Side-chain replacements in a minibinder against a SHOCT domain-containing protein

The target, a SHOCT domain-containing protein from Bacillaceae: MSFFKKLLGQEYVSPEEKEKALLIKEEKRQQREAEYQIAQQQKKEKQAADMQLMEKYFGKSAGFFNRVGFSLYKNTIIHFEKYIKSPDEEVLIAIPAEYDKTKKREIKGMLIATSHRLIFVTNGIGHGEFTEAFDYRKMNGISLAPDGFAQKELLIDYGRTRKIFDDIANDDQFKQFLKVVRSKMNESKRVTGISKAKNKAAAHSDAKYEKLAQVAKLRDQGVLTEEEFQIEKQKILNS

The starting binder, 76 residues long: SDDEYFEFDDDEENGRVSIVMDMPIESDEILARFKRLARDFNRRYAGGDDDDSASLDEYEDERGRRRVTFRLKVRR

Backbone model:
Amino acid sequence: MSFFKKLLGQEYVSPEEKEKALLIKEEKRQQREAEYQIAQQQKKEKQAADMQLMEKYFGKSAGFFNRVGFSLYKNTIIHFEKYIKSPDEEVLIAIPAEYDKTKKREIKGMLIATSHRLIFVTNGIGHGEFTEAFDYRKMNGISLAPDGFAQKELLIDYGRTRKIFDDIANDDQFKQFLKVVRSKMNESKRVTGISKAKNKAAAHSDAKYEKLAQVAKLRDQGVLTEEEFQIEKQKILNS
Amino acid sequence: SDDEYFEFDDDEENGRVSIVMDMPIESDEILARFKRLARDFNRRYAGGDDDDSASLDEYEDERGRRRVTFRLKVRR
């Protein structure tokens, strides 16, 4: 149709057709602008949500390597919150790290310190899903070693074994991470010690009560005089 | 800061992540860390997709200060 119009000299466009074409052009331009504004608002909202999530794990002043870590492991963090984290578990701090589980199994991911445990997670780029949790009560010591230029190796004495993490940036985030983990380790040891002391004290008290009851029974049976009973009673109470 | 640029684009529909970072080279430690990151990514993760890449470009700005641009493209 358009070819025949040109061939027959039908290039004339009425004033009404020109006005309609201009209105259509303007309507399309307004629609593109509206779509652009919607896309920009959605981008801003997504960026704000990502920023909140990053600040939760890495703090408000996250350095460059922590921002890269968040960008790479964002889906791992979302998976952790949805399927691994308990509802009452609070995230304290995280760092990117490589877990050297064996000589042949080096796994890149994140170390996350929470109110309950230290957790290594990955569900990242090129990796299969992996999670391993470490009980603060089983951590007997933390050592640091150089790991090439500007990096640290983290060694955790865990039960009867040693857990090795390397490829860790030696930055303020790592220093704060160590502070948090050491604090949780110390807290967990104090709670355990208190519980043992309470159980021992309760058991000791029960033993004294049984001895006193036995000595009182001997007096009632006529085996001990009242004077002998008072002597034995005082021995038990003073033990 | 004013001297740093960081862009993170998470295209969830296509399952792709792009990172662009540009900053002054204030220490050899930072540069070495970026070089290691790029090498580790290209060795371990780039294996089946032509669009997956990590690159590092060093240059001088108009004031003669050394700068680095780090780029990462990856499929989730």

The site includes a helical stretch of the target bearing Phe64, Phe65, Arg67, Val68, Ser71, Leu72 and Tyr73. Target strands contribute Lys108 and Gln151, and loops add Ile125, Phe149, Ala150 and Asp171. Every structure and binding change here is a computational prediction, unconfirmed by measurement.

Each trial makes replacements in the baseline, the best design so far. The first baseline is the starting binder, which the modelling cannot place reliably on the target. From here on, residues belong to the binder unless assigned to the target.

Trial 1. Is replacing Phe6 to Asn, Asp10 to Ala and Glu29 to Met likely to harm binding?

Result: Yes, it is likely harmful, and the baseline stays. The first strand loses an aromatic ring and a charge, while the helix trades an acid for a hydrophobic side chain. Neither design has a reliable pose, so contacts cannot explain the decline.

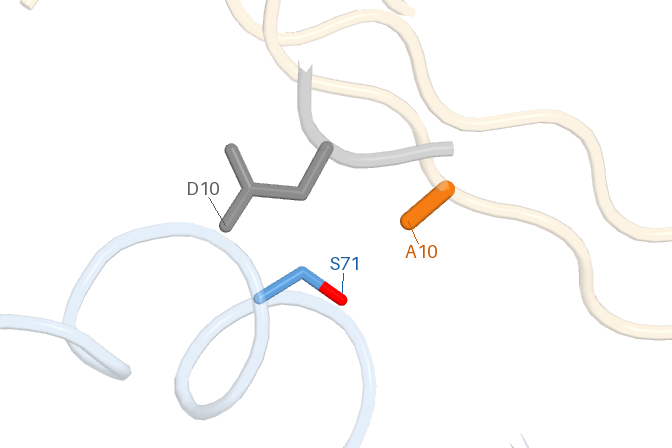
Asp10 to Ala, overlaid near target Ser71, with the old side chain gray, the new one orange and target residues blue. In every panel, a dashed line is a polar contact in that particular model; the description keeps to bonds found in a majority of the models.

Trial 2. Are Glu4 to Lys, Glu29 to Lys and Arg36 to Lys deleterious to binding?

Result: No, together they are predicted to be neutral, and are not kept. Charge reverses at loop position 4 and helix position 29, while helix position 36 stays positive. The binder's placement remains uncertain.

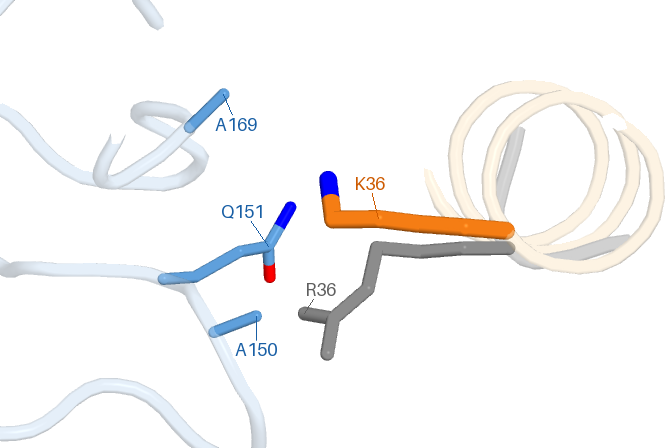
Arg36 to Lys, overlaid near target Ala150, Gln151 and Ala169.

Trial 3. What is the expected outcome of Glu29 to Arg, Arg33 to Met and Arg76 to Lys?

Result: Probably diminished binding, so the baseline stands. The helix reverses one charge and loses another, while the chain's end stays basic. Again there are no dependable contacts to interpret.

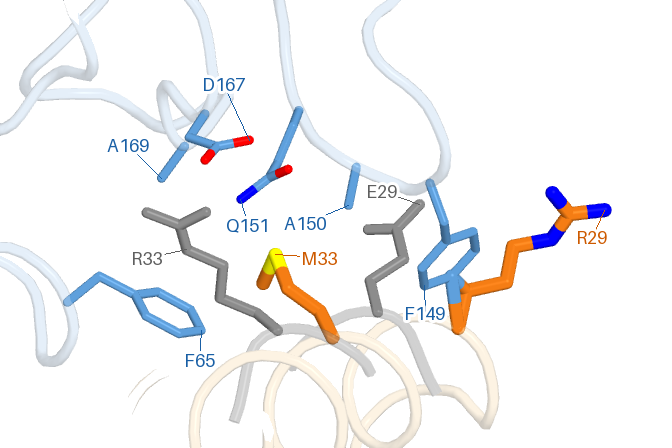
Arg33 to Met and Glu29 to Arg, with target Phe65, Phe149 and Ala150.

Trial 4. Imagine a binder that differs from the baseline only by Asn42 to Val and Arg43 to Glu. How would its affinity compare?

Result: Its predicted affinity is much higher, and it becomes the baseline. A well-defined pose appears, with Glu43 on the helix forming a salt bridge to target Lys108. The old arginine may have repelled that lysine. Val42 has no persistent target contact, but it could influence the fold, so the credit cannot be divided.

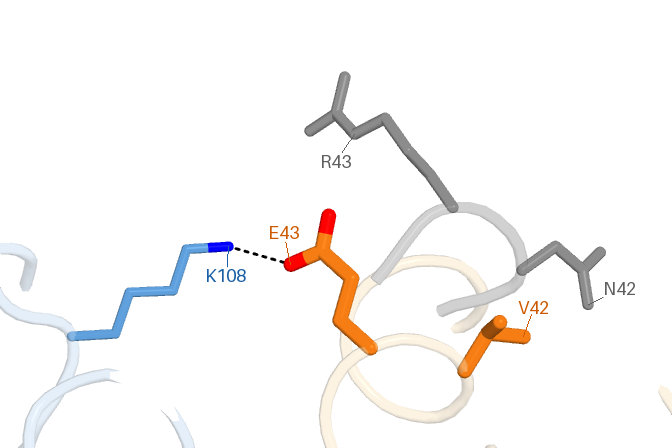
Arg43 to Glu and Asn42 to Val, overlaid near target Lys108.

Trial 5. How do Asp40 to Glu and Phe41 to Arg affect affinity?

Result: Predicted affinity decreases sharply, and both are discarded. On the helix, Glu40 keeps the aspartate's salt bridge to target Lys108 but not its contact with target Leu72. Phe41 lies against target Val68 and Leu72, whereas Arg41 keeps the leucine contact and hydrogen bonds to the target's Val68 backbone and Ser71.

The pose shifts. Glu4 and Phe34 gain contacts, but Glu29, Arg33 and Arg36 lose their links to target Ala150, Asp171 and Gln151, respectively. A charged group may be a poor substitute for a ring on this hydrophobic patch.

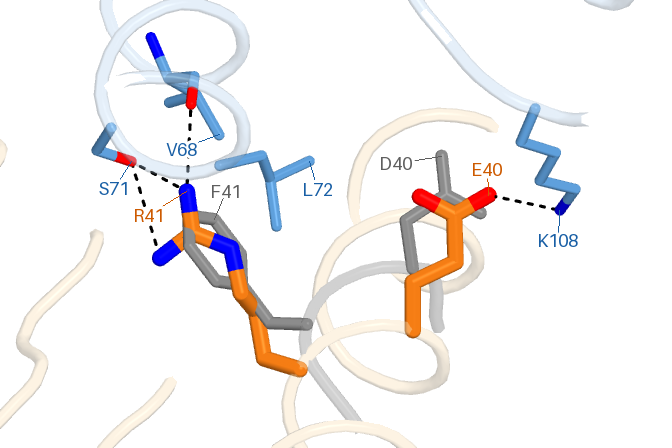
Phe41 to Arg and Asp40 to Glu, with target Val68, Ser71, Leu72 and Lys108.

Trial 6. Are Phe6 to Val, Phe8 to His and Met21 to Tyr likely to be harmful?

Result: Yes, likely very harmful, and the baseline is unchanged. In the baseline, these strand residues cover the target's helical stretch: Phe6 meets its Phe64, Val68 and Ser71, Phe8 its Ser71, and Met21 its Phe64 and Val68. The variant has no reliable pose. Making one side chain smaller, one more polar and one bulkier probably spoils the fit.

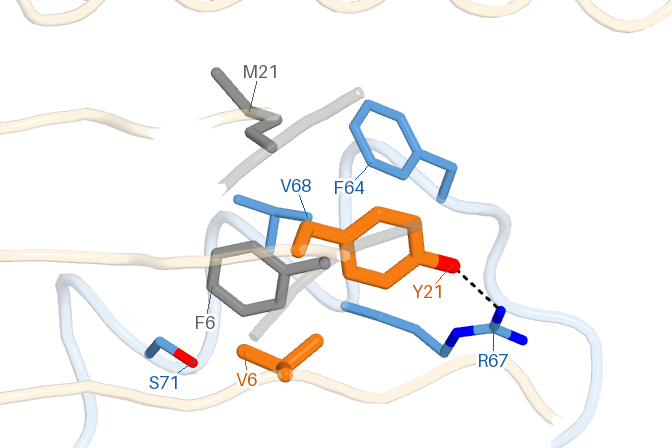
Met21 to Tyr and Phe6 to Val, with target Phe64, Arg67, Val68 and Ser71.

Trial 7. Is the combination of Glu4 to Lys, Glu29 to Gln and Phe41 to Tyr deleterious?

Result: No, it is neutral in the prediction, and the baseline holds. Lys4 still touches target Phe64, and Gln29 still rests on target Phe149 and Ala150, suggesting that neither contact needs an acid. Tyr41 preserves the ring's packing on target Val68 and Leu72 and adds a hydrogen bond to that valine's backbone. Arg36 gains a salt bridge to target Asp167, while Arg44 loses its hydrogen bond to the backbone of target Leu72.

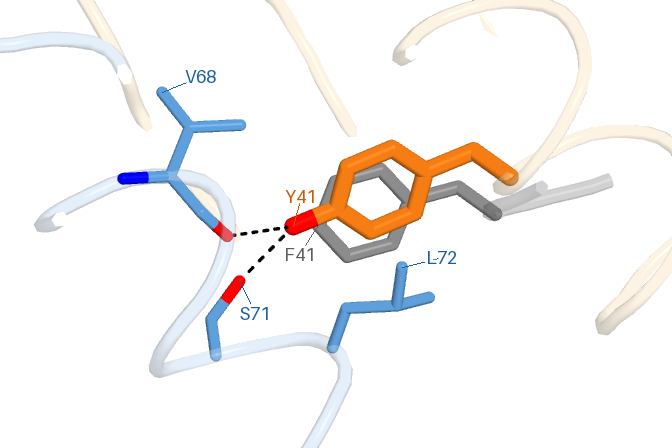
Phe41 to Tyr, with target Val68, Ser71 and Leu72.

Trial 8. What binding outcome is expected from Tyr5 to His, Phe8 to Met and Asp40 to Tyr?

Result: Probably greatly diminished binding, so none is kept. The variant cannot be placed with confidence. In the baseline's first strand, Tyr5 only grazes target Phe64 and Phe8 lies on target Ser71. Asp40 both touches target Leu72 and pairs with target Lys108. A bulky, neutral tyrosine cannot supply that salt bridge, which may contribute to the loss.

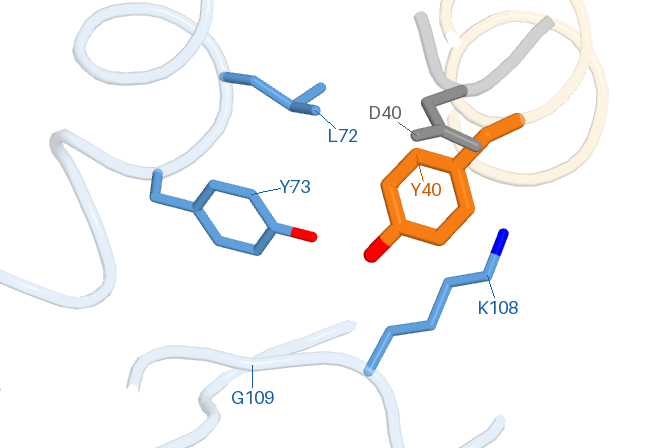
Asp40 to Tyr, overlaid near target Leu72, Tyr73 and Lys108.

Trial 9. Suppose the baseline carries Glu4 to Gly and Phe41 to Leu. How would its affinity compare?

Result: Modelled affinity is lower, and the baseline remains. Glu4 rests against target Phe64, but glycine only brushes the target's Phe64 and Arg67. Leu41 keeps target Leu72 and loses target Val68, perhaps because it covers less surface than a ring. Although Phe34 gains contact with target Phe64 and Phe65, Phe8 and Asp40 lose packing, and the Glu43 salt bridge disappears.

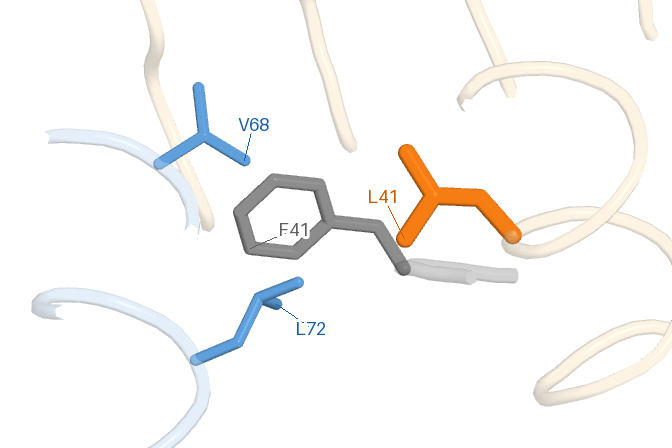
Phe41 to Leu, with target Val68 and Leu72.

Trial 10. What effect do Tyr5 to Ile, Arg36 to Phe and Leu37 to Lys have on affinity?

Result: Computed affinity falls steeply, and the set is dropped. No dependable pose remains. Besides altering the light contact at position 5, the set removes the hydrogen bond from Arg36 to target Gln151. It also puts a charge on the helix where Leu37 meets target Phe65 and Val68, a nonpolar setting that probably suits lysine badly.

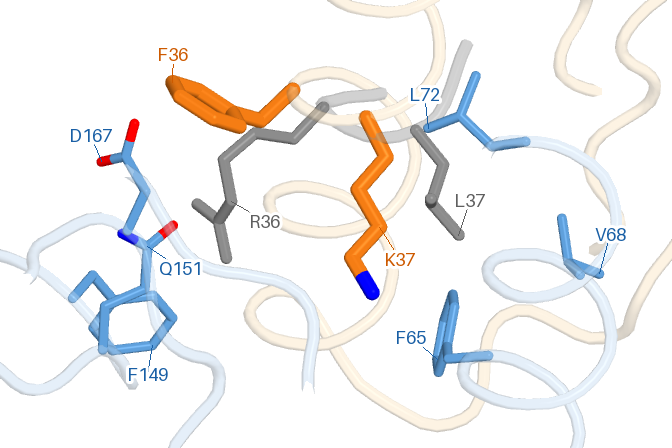
Arg36 to Phe and Leu37 to Lys, overlaid near target Phe65, Val68 and Gln151.

Trial 11. Is binding likely to suffer from Glu4 to Ile, Phe6 to Leu and Asp40 to Val?

Result: Yes, severe harm is predicted, and the baseline stays. The binder's placement becomes uncertain. Positions 4 and 6 both touch target Phe64 in the baseline, and both change shape. Valine removes the acid facing target Lys108 and is less suited to a helix than many residues, making it a plausible but unproven cause.

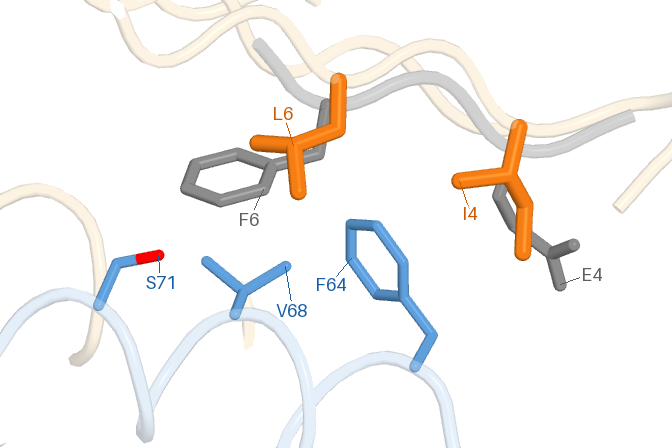
Phe6 to Leu and Glu4 to Ile, with target Phe64, Val68 and Ser71.

Trial 12. Are Phe6 to Leu, Lys35 to Arg and Arg36 to His deleterious to binding?

Result: No, they are predicted to be advantageous, and all enter the baseline. Leu6 keeps the contacts with target Phe64 and Val68 and trades target Ser71 for Arg67. Its presence here suggests that the previous loss involves its companion replacements. Helix position 35 makes no lasting target contact before or after. His36 leaves target Gln151 to touch and hydrogen bond with target Asp167.

Elsewhere, Asp10 gains a hydrogen bond to target Asn75, Phe41 reaches target Ser71, and Arg44 meets target Tyr73. The improvement belongs to the set as a whole.

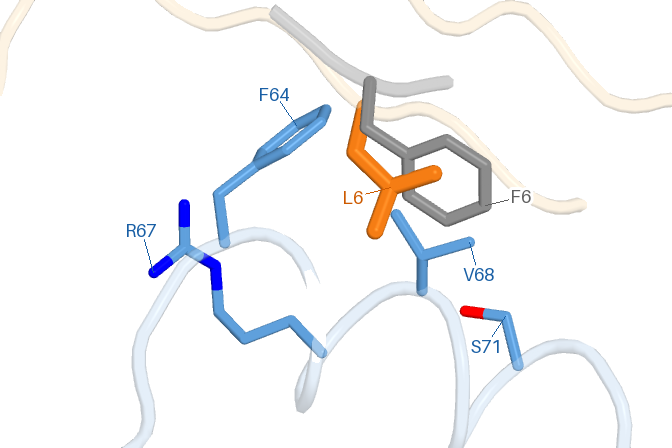
Phe6 to Leu, with target Phe64, Arg67, Val68 and Ser71.

Trial 13. What is the expected outcome of Tyr5 to Val, Glu29 to Ile and Glu43 to Leu?

Result: Probably much weaker binding, so none is carried forward. The pose is no longer reliable. Leu43 cannot make the glutamate's salt bridge to target Lys108, consistent with the idea that an acid matters here. However, Tyr5 beside target Phe64 and Glu29 against target Phe149 and Ala150 also change, and either could share the blame.

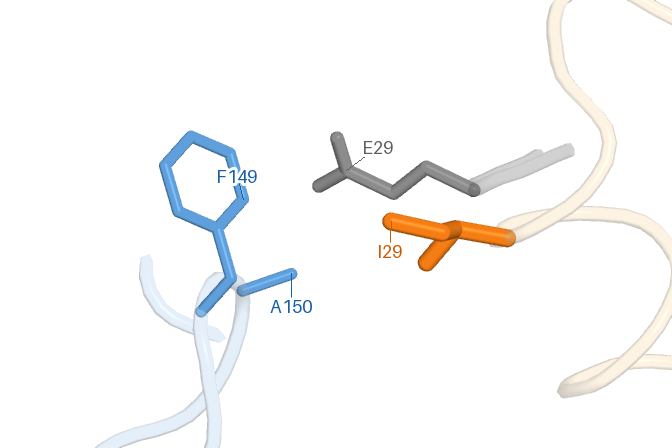
Glu29 to Ile, overlaid near target Phe149 and Ala150.

Trial 14. Imagine the baseline with Phe8 to Val, Arg33 to Lys and Arg76 to Asn. How would its affinity compare?

Result: Predicted affinity is lower, and the baseline stands. The small Val8 hardly reaches target Ser71, which the ring covered. Lys33 stays against target Phe65 but loses arginine's salt bridge to target Asp171, so positive charge alone seems insufficient. Position 76 has no regular target contact in either form. Arg44 and Tyr45 also lose contacts around target Leu72, Tyr73 and Thr76.

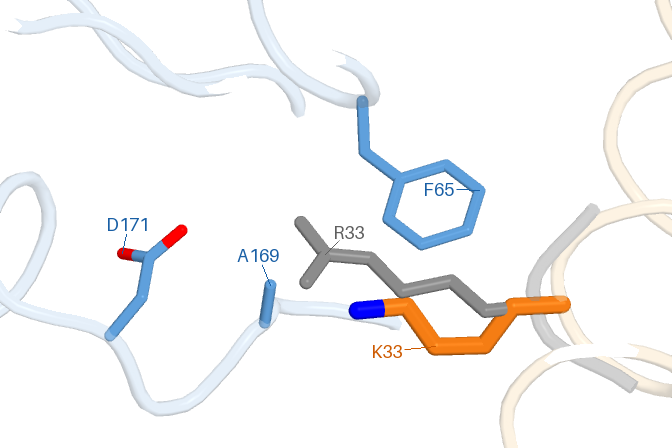
Arg33 to Lys, with target Phe65, Ala169 and Asp171.

Trial 15. How do Met23 to His, His36 to Arg and Gly47 to Arg affect affinity?

Result: Predicted affinity increases, and this design becomes the baseline. In the second strand, His23 lies against target Phe64 and Phe65 as methionine did, and its ring may suit these aromatic neighbours. Arg36 returns from target Asp167 to its hydrogen bond and packing with target Gln151. In the loop after the helix, Arg47 reaches target Ile125, where glycine made no lasting contact. Phe34 also gains target Phe64. Since position 36 changes in opposite directions in improved designs, neither of its side chains is clearly superior.

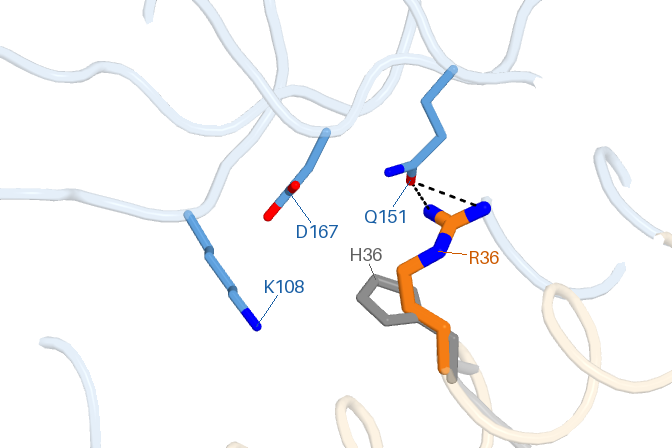
His36 to Arg, with target Lys108, Gln151 and Asp167.

Trial 16. Are Arg33 to Val and Arg47 to Leu likely to harm binding?

Result: Yes, likely very harmful, and both are discarded. Val33 still touches target Phe65 but cannot pair with target Asp171. Leu47 loses the contact with target Ile125 despite being hydrophobic, perhaps for lack of reach. Arg36 shifts its packing from target Gln151 to Asp167, and Tyr45 loses its hydrogen bond to the backbone of target Leu72.

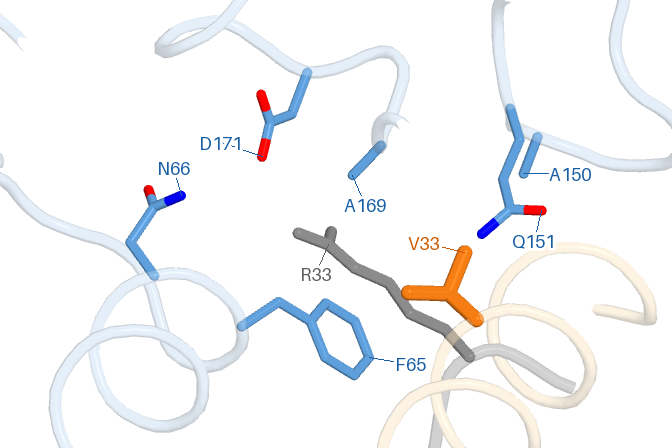
Arg33 to Val, with target Phe65, Gln151 and Asp171.

The best design overall comes from trial 15, with a confidently modelled interface and far better predicted binding than the start. It carries Phe6 to Leu, Met23 to His, Lys35 to Arg, Asn42 to Val, Arg43 to Glu and Gly47 to Arg.

Its sequence: SDDEYLEFDDDEENGRVSIVMDHPIESDEILARFRRLARDFVERYARGDDDDSASLDEYEDERGRRRVTFRLKVRR

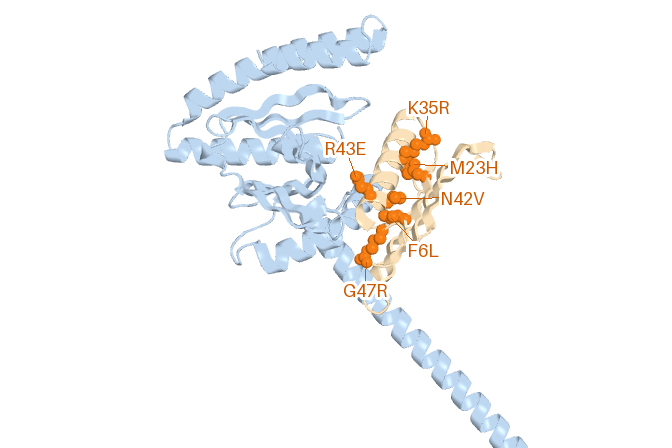
The whole final complex, with the target pale blue, the binder pale orange and side chains that differ from the start as orange spheres.

For this target, the predictions favor broad, mostly nonpolar cover over its Phe64, Phe65, Val68, Ser71 and Leu72. The binder supplies this through Leu6, Phe8, Met21 and His23 on the strands, and Ile30, Phe34, Leu37 and Phe41 on the helix. Position 41 appears to prefer an aromatic ring, with tyrosine tolerated.

Around that patch, they favor Asp40 and Glu43 facing target Lys108, Arg33 reaching target Asp171, and a hydrogen-bonding arginine or histidine at 36. Arg44 and Tyr45 bond to the backbone of target Leu72, and the long Arg47 extends the interface to target Ile125.

The predictions argue against charges at 37 or 41, removal of the acids at 40 and 43, and shorter side chains at 8, 33 or 47. Replacing Tyr5 also warrants caution, although its slight contact does not explain why. Because every trial combines replacements, each preference for a single position remains an inference.